Target, an FHA domain-containing protein: MITLHLLHPIEPKPIQTWKFESESVILIGRSGDNHIILYSSVVSRYHVELHRHSLNWQVVNIGANGTYINDHQVDKELVQNGMTIRLAATGPKIQIFLSSST

Starting minibinder: PSAFERLLTRLFKRYYVAPPPGQESGAAAEAAARRRARRARRAAGEAVDDDDDEDDPEYERNSRMAKLLERLVALYMRLRRLLRSLGLLQ

Modelled complex:
Amino acid sequence: MITLHLLHPIEPKPIQTWKFESESVILIGRSGDNHIILYSSVVSRYHVELHRHSLNWQVVNIGANGTYINDHQVDKELVQNGMTIRLAATGPKIQIFLSSST
Amino acid sequence: PSAFERLLTRLFKRYYVAPPPGQESGAAAEAAARRRARRARRAAGEAVDDDDDEDDPEYERNSRMAKLLERLVALYMRLRRLLRSLGLLQ
Repeated sequence: MITLHLLHPIEPKPIQTWKFESESVILIGRSGDNHIILYSSVVSRYHVELHRHSLNWQVVNIGANGTYINDHQVDKELVQNGMTIRLAATGPKIQIFLSSST
Repeated sequence: PSAFERLLTRLFKRYYVAPPPGQESGAAAEAAARRRARRARRAAGEAVDDDDDEDDPEYERNSRMAKLLERLVALYMRLRRLLRSLGLLQ
């Protein structure tokens, strides 16, 4: 199970939360075809993909403005529990939690 | 939280992010159904115009509002950083 929180831009608290149990790919972007739809002007229509590989998840950037972790632009990165990604350098922040399954 | 922060939270929830699938209501549910129908037609091999998002007035409104909200937050955060650097905020 993977849980995603859209974070408030001023206070570090969730605005909205999604939980995905059975999905192996999660799409994030401005287009209505995504699982998570963000209307930010700096977010691409298809910006981030989350891919499940066995017991792990991977963040894959496909957005033109990039995806950032700890202020560093990434192309692909293994998801760590509690990781925060940012779509574009100044765009929305999403915090990712993995529920342990042994 | 201040009145400004409460207003921003309300506006972000309404205009910056779509509700999760199956939680839309009213006109939002109808708009989501239209987008799903267009996706299904595209998947079935029908030629669908690339500007199908332009036919969704909610999408255009939300995009404009999201742009405004991002600008307001950026200005607010710059001001807050400046005031802290001058010792005017705790």

Every structure and binding effect described here is computed, and none has been measured.

Is a design with Y16G, A47E, S63L and V73A worth pursuing for binding?

Prediction: No, it is expected to bind far worse. The binder loses Tyr16's ring, which lies against target Ser40 and Pro92, and shortens Val73, which meets target Pro9. Lost packing is a plausible cause, but the variant has no reliable bound structure and no substitution can be singled out.

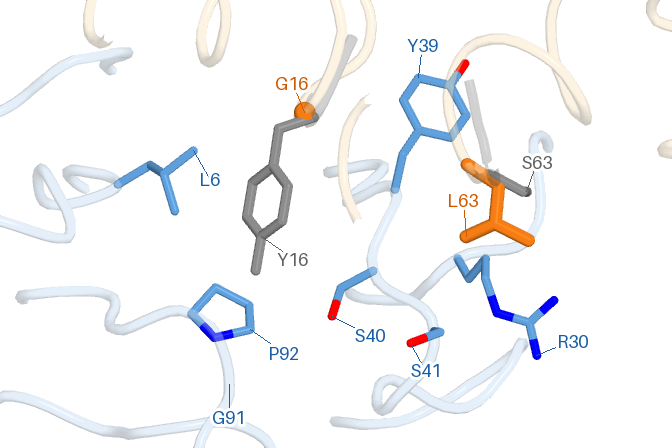
Y16G and S63L near target Arg30, Tyr39, Ser40 and Pro92, with old side chains gray, new ones orange and target residues blue. These views use one predicted model apiece and draw its polar contacts as dashes; the text goes by what most predictions agree on, which may be fewer bonds.

How do F12M, A18G, R80K and R84S affect binding strength?

Prediction: Modelled binding is about the same, so the starting sequence remains the working design. Binder Met12 covers target Pro9 and Ile15 as phenylalanine does. Gly18 gives up alanine's packing but keeps the backbone hydrogen bond to target Ile37, which needs no side chain. The replaced arginines have little or no target contact.

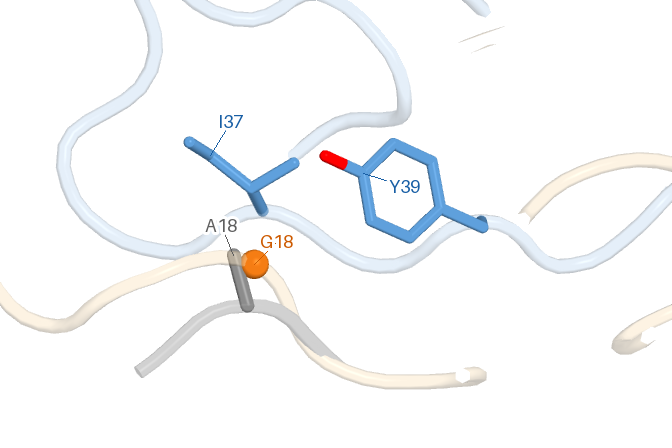
A18G beside target Ile37 and Tyr39.

Does P1S help, hurt, or make no difference?

Prediction: It helps, and joins the working design. The binder's first residue goes from having no lasting contact to brushing target Glu11 and Lys13. Serine may suit those charged neighbors, though so light a touch hardly explains the gain.

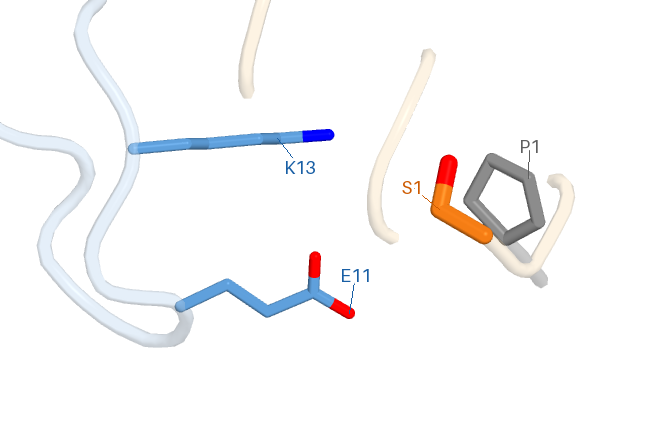
P1S with target Glu11 and Lys13.

Say we build in E5W, R38F, D50L and N62S. Gain, loss, or no real change?

Prediction: A large loss, with no dependable placement on the target. In the working design, Arg38 and Asp50 form salt bridges with target Asp33 and Arg45, respectively, which hydrophobic replacements cannot make. That may matter, but so may altering binder Glu5 and Asn62, which touch target Glu11 and Tyr39.

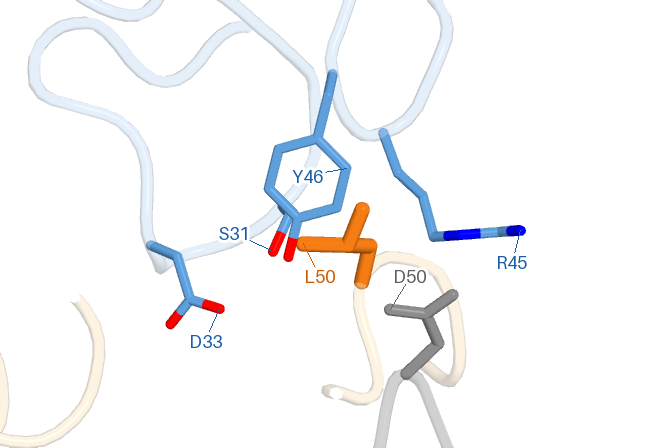
D50L laid onto the earlier design's pose, near target Ser31, Asp33, Arg45 and Tyr46.

Is the combination of K13N, V17Q, K67R and E70K worth pursuing?

Prediction: No, computed binding is far worse, and the bound arrangement is uncertain. Binder Val17 normally nestles against Leu6, Trp18 and Leu38 on the target's strands, a greasy patch that probably disfavors glutamine. E70K may also disrupt hydrogen bonds to target Ser40 and Ser41.

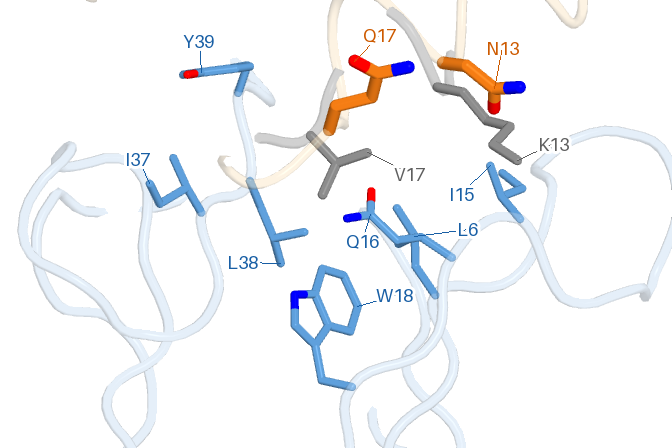
V17Q and K13N near target Leu6, Ile15, Trp18 and Leu38.

What do K13W, V17H, R35Q and N62L do to binding strength?

Prediction: It falls sharply, and no convincing complex emerges. Binder Val17 again turns more polar, while bulky tryptophan replaces the lysine resting on target Ile15. Binder Arg35 and Asn62, both partners of target Tyr39, change too, so the blame cannot be assigned.

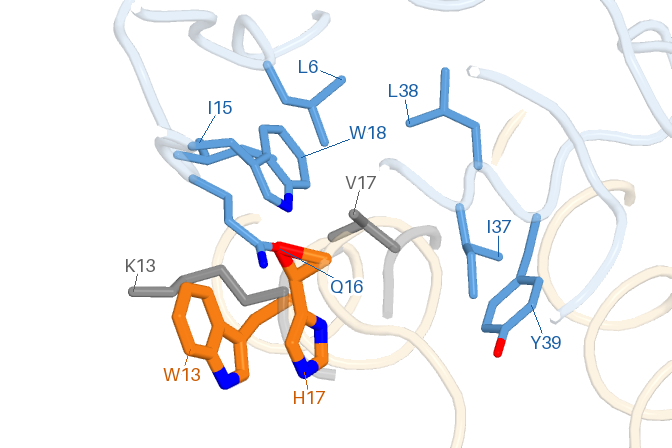
V17H and K13W near target Leu6, Ile15, Trp18 and Leu38.

How does E5D rate: helpful, harmful, or neutral?

Prediction: Neutral, and it is not kept. The shorter acid in the binder's first helix trades packing against target Glu11 for a backbone hydrogen bond to target His8, while binder Thr9 loses its bond to that histidine. The negative charge stays close to Glu11.

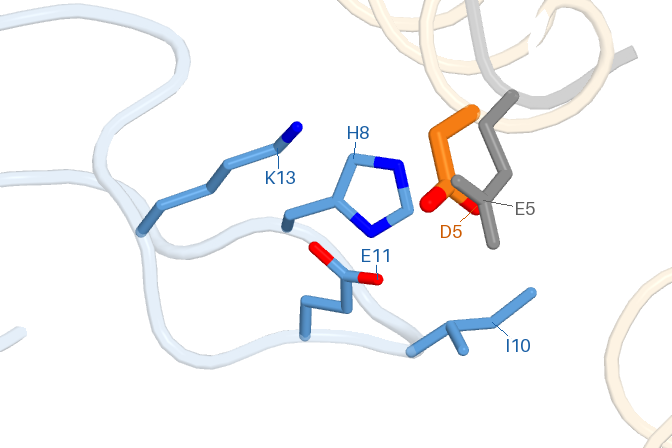
E5D beside target His8 and Glu11.

Suppose we introduce T9S, D50E, S63L and M77K. Gain, loss, or no real change?

Prediction: A gain, and all four are carried forward. On the binder's fourth helix, Leu63 settles against target Arg30 and Tyr39, where serine only grazes the tyrosine. Lys77 keeps methionine's contact with target Ile10 and adds a hydrogen bond to the target's Pro9 backbone, despite approaching its like-charged Arg86. Binder Ser9 still bonds to target His8, while Glu50 loses the salt bridge to target Arg45. The new contacts may outweigh that loss, but no substitution is tested alone.

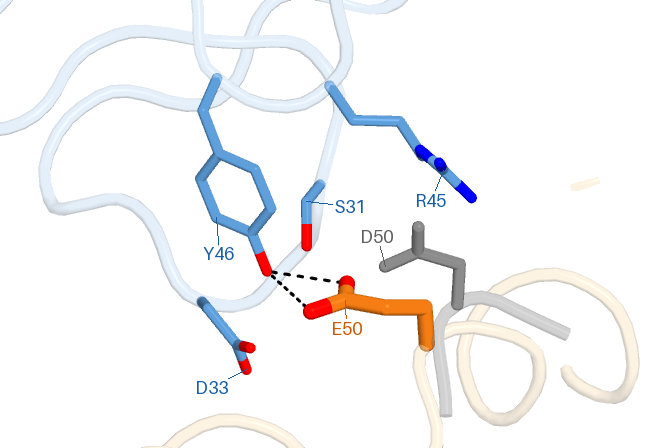
D50E near target Ser31, Asp33, Arg45 and Tyr46.

Is the Y15M design worth pursuing for binding?

Prediction: No, it is expected to bind far worse. Either side chain only skims target Tyr39, so direct contacts don't explain the drop. Elsewhere, some contacts form, but the binder's first helix loses packing on target His8 and Ile15. Perhaps Tyr15 helps position that helix.

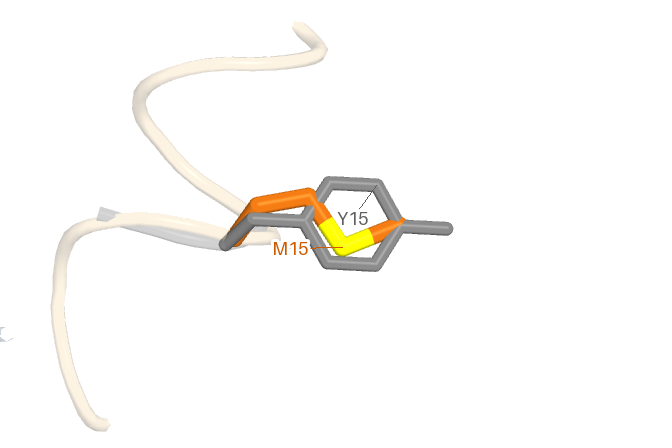
Y15M, with no target residue close enough to draw.

What is the impact of E70D on binding strength?

Prediction: It is essentially unaffected, and the working design keeps Glu70. Aspartate preserves the hydrogen bond to target Ser40 without the packing, and binder Tyr59 loses its bond to target Arg30. Accepting the serine's hydrogen bond may matter more here than length.

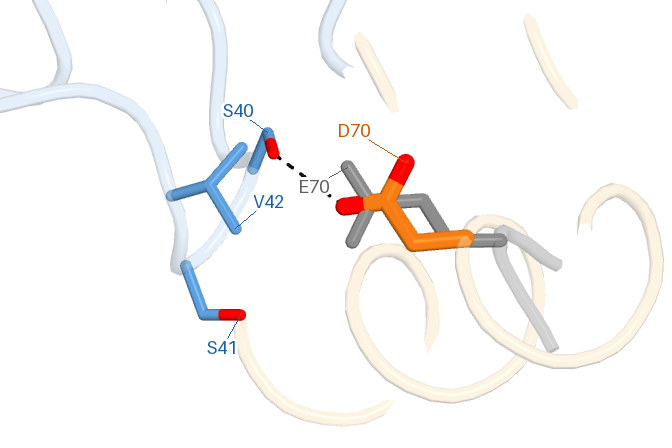
E70D beside target Ser40, Ser41 and Val42.

On this working design, does E5D help, hurt, or do neither?

Prediction: Neither, so Glu5 stays. Aspartate holds on to target His8 but no longer lies against target Ile10 and Glu11, suggesting that this extra packing adds little.

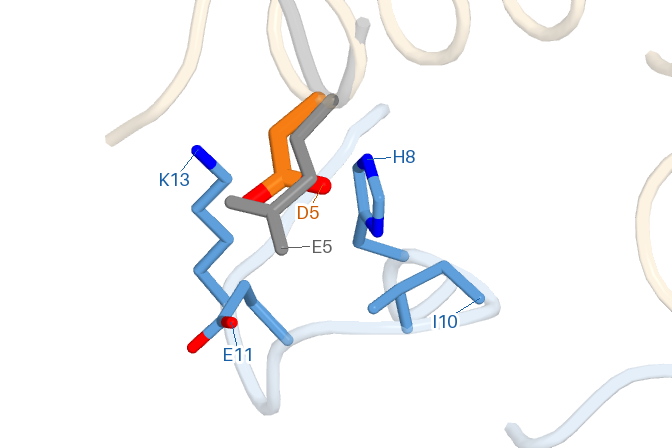
E5D with target His8, Ile10 and Glu11.

Say we put A28G into the binder. Gain, loss, or no real change?

Prediction: No real change, and it is not adopted. This second-helix position makes no sustained contact with the target as either alanine or glycine.

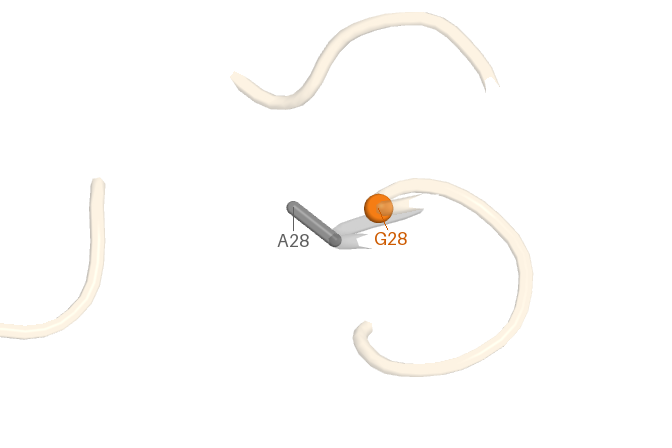
A28G, with no target residue near enough to show.

Is R39L worth pursuing for binding?

Prediction: Yes, modelled binding improves, and it enters the working design. On the binder's second helix, arginine's hydrogen bonds to the backbone of target Asp33 and Asn34 give way to leucine packing against both residues and His35. Binder Arg38 also gains a hydrogen bond to target Ser31, and Arg42 reaches target Leu27, although other contacts lapse. Leucine may seat the helix better against this polar loop.

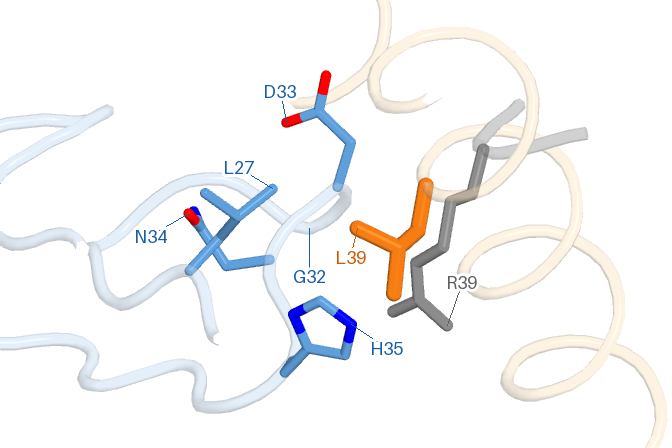
R39L beside target Asp33, Asn34 and His35.

How does D53A affect binding strength?

Prediction: It decreases, so Asp53 stays. From the binder's third helix, aspartate hydrogen-bonds to target Ser31 and the Gly32 backbone. Alanine's methyl group can do neither, and binder Arg38 and Leu39 also lose contacts with that loop, suggesting that Asp53 steadies the whole patch.

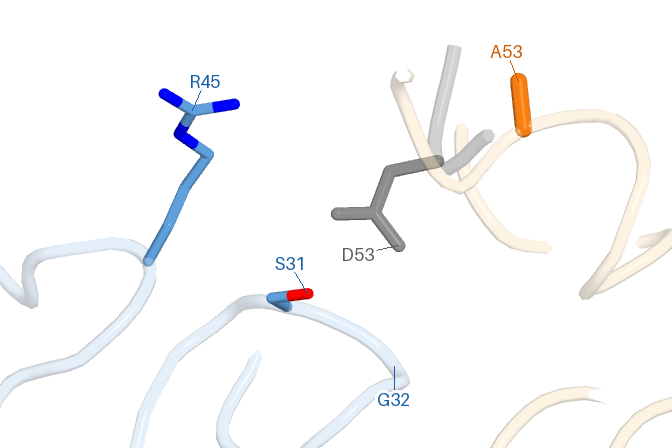
D53A near target Ser31, Gly32 and Arg45.

With Leu39 in the binder, is E5D helpful, harmful, or neutral?

Prediction: Neutral, and again it is left out. Both acids make a backbone hydrogen bond to target His8 and touch target Glu11, so any repulsion from that glutamate probably persists.

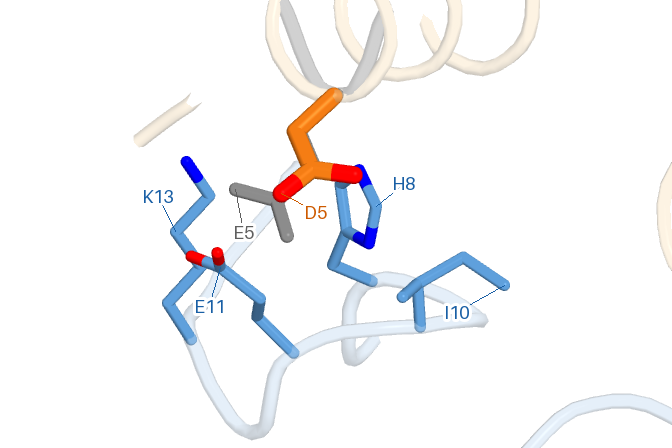
E5D near target His8, Ile10, Glu11 and Lys13.

Suppose we make L8D, Y59F, E70R and R80L. Gain, loss, or no real change?

Prediction: A large loss, leaving no trustworthy bound structure. L8D puts a charge where leucine rests on target His8, Y59F removes the hydroxyl that likely bonds to target Arg30, and E70R reverses the charge facing target Ser40. Any of these could contribute, while binder Arg80 only grazes target Ile10 to begin with.

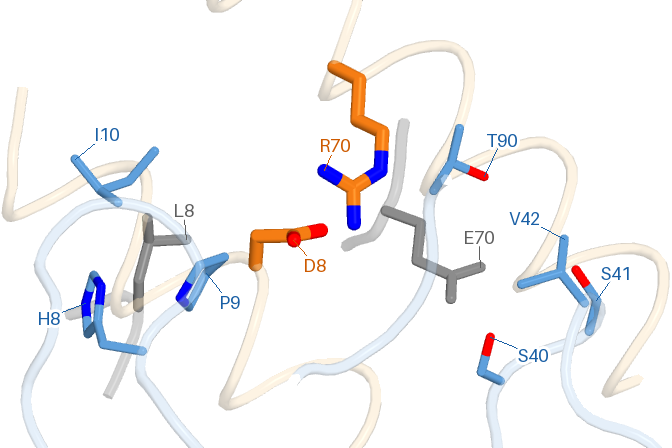
E70R and L8D laid onto the earlier design's pose, near target His8, Pro9, Ser40 and Ser41.

Is the Y16V design worth pursuing?

Prediction: No, computed binding is far worse. Valine retains the backbone hydrogen bond with target Tyr39 but loses the ring's contacts with target Ser40 and Pro92. Binder Val17 also slips off target Leu6, and Pro20 off target Gln16 and Trp18. The ring appears to anchor the adjoining binder loop.

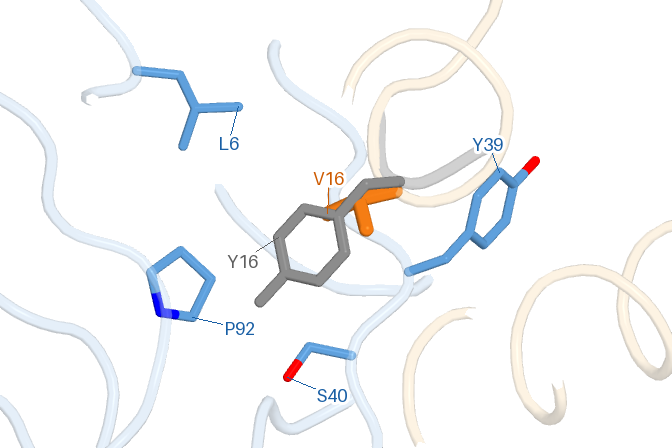
Y16V with target Leu6, Tyr39, Ser40 and Pro92.

The best design overall carries P1S, T9S, R39L, D50E, S63L and M77K. It is predicted to bind far better than the start, with a confidently modelled interface.

Final sequence: SSAFERLLSRLFKRYYVAPPPGQESGAAAEAAARRRARLARRAAGEAVDEDDDEDDPEYERNLRMAKLLERLVALYKRLRRLLRSLGLLQ

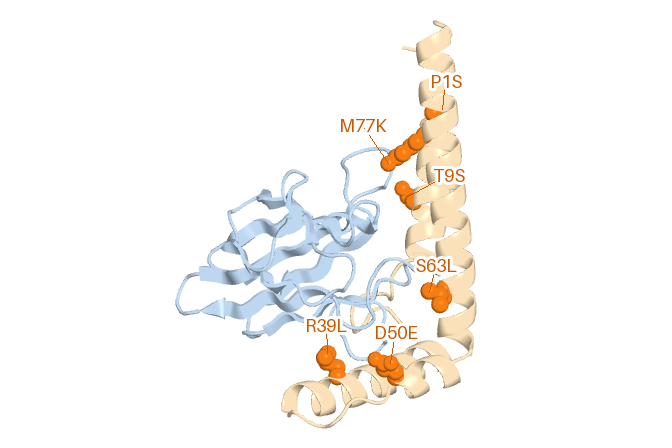
The final complex, with the target pale blue, the binder pale orange and side chains that differ from the start as orange spheres.

So what does this target want? The predictions favor a binder that pairs its backbone at positions 16 and 18 with target Tyr39 and Ile37, with an aromatic ring at 16 and probably a hydrophobic residue at 17 for target Leu6, Trp18 and Leu38. They also favor keeping binder Tyr15, despite its scant direct contact.

Along the target's Ser31 to His35 loop, they favor leucine at binder position 39 and a hydrogen-bond acceptor such as aspartate at 53. In the final model, binder Arg38 pairs with target Asp33, while Glu50, its salt bridge restored, joins Glu54 at target Arg45. The binder's fourth helix offers Tyr59 to target Arg30 and Tyr39, an acid at 70 to target Ser40, and Lys77 to the target's Pro9 backbone.

Either acid is tolerated at binder positions 5 and 70. The predictions argue against removing the rings at 15 and 16 or the carboxylate at 53. More tentatively, since these changes appear only in combinations, they disfavor a polar residue at 17 and a positive charge at 70.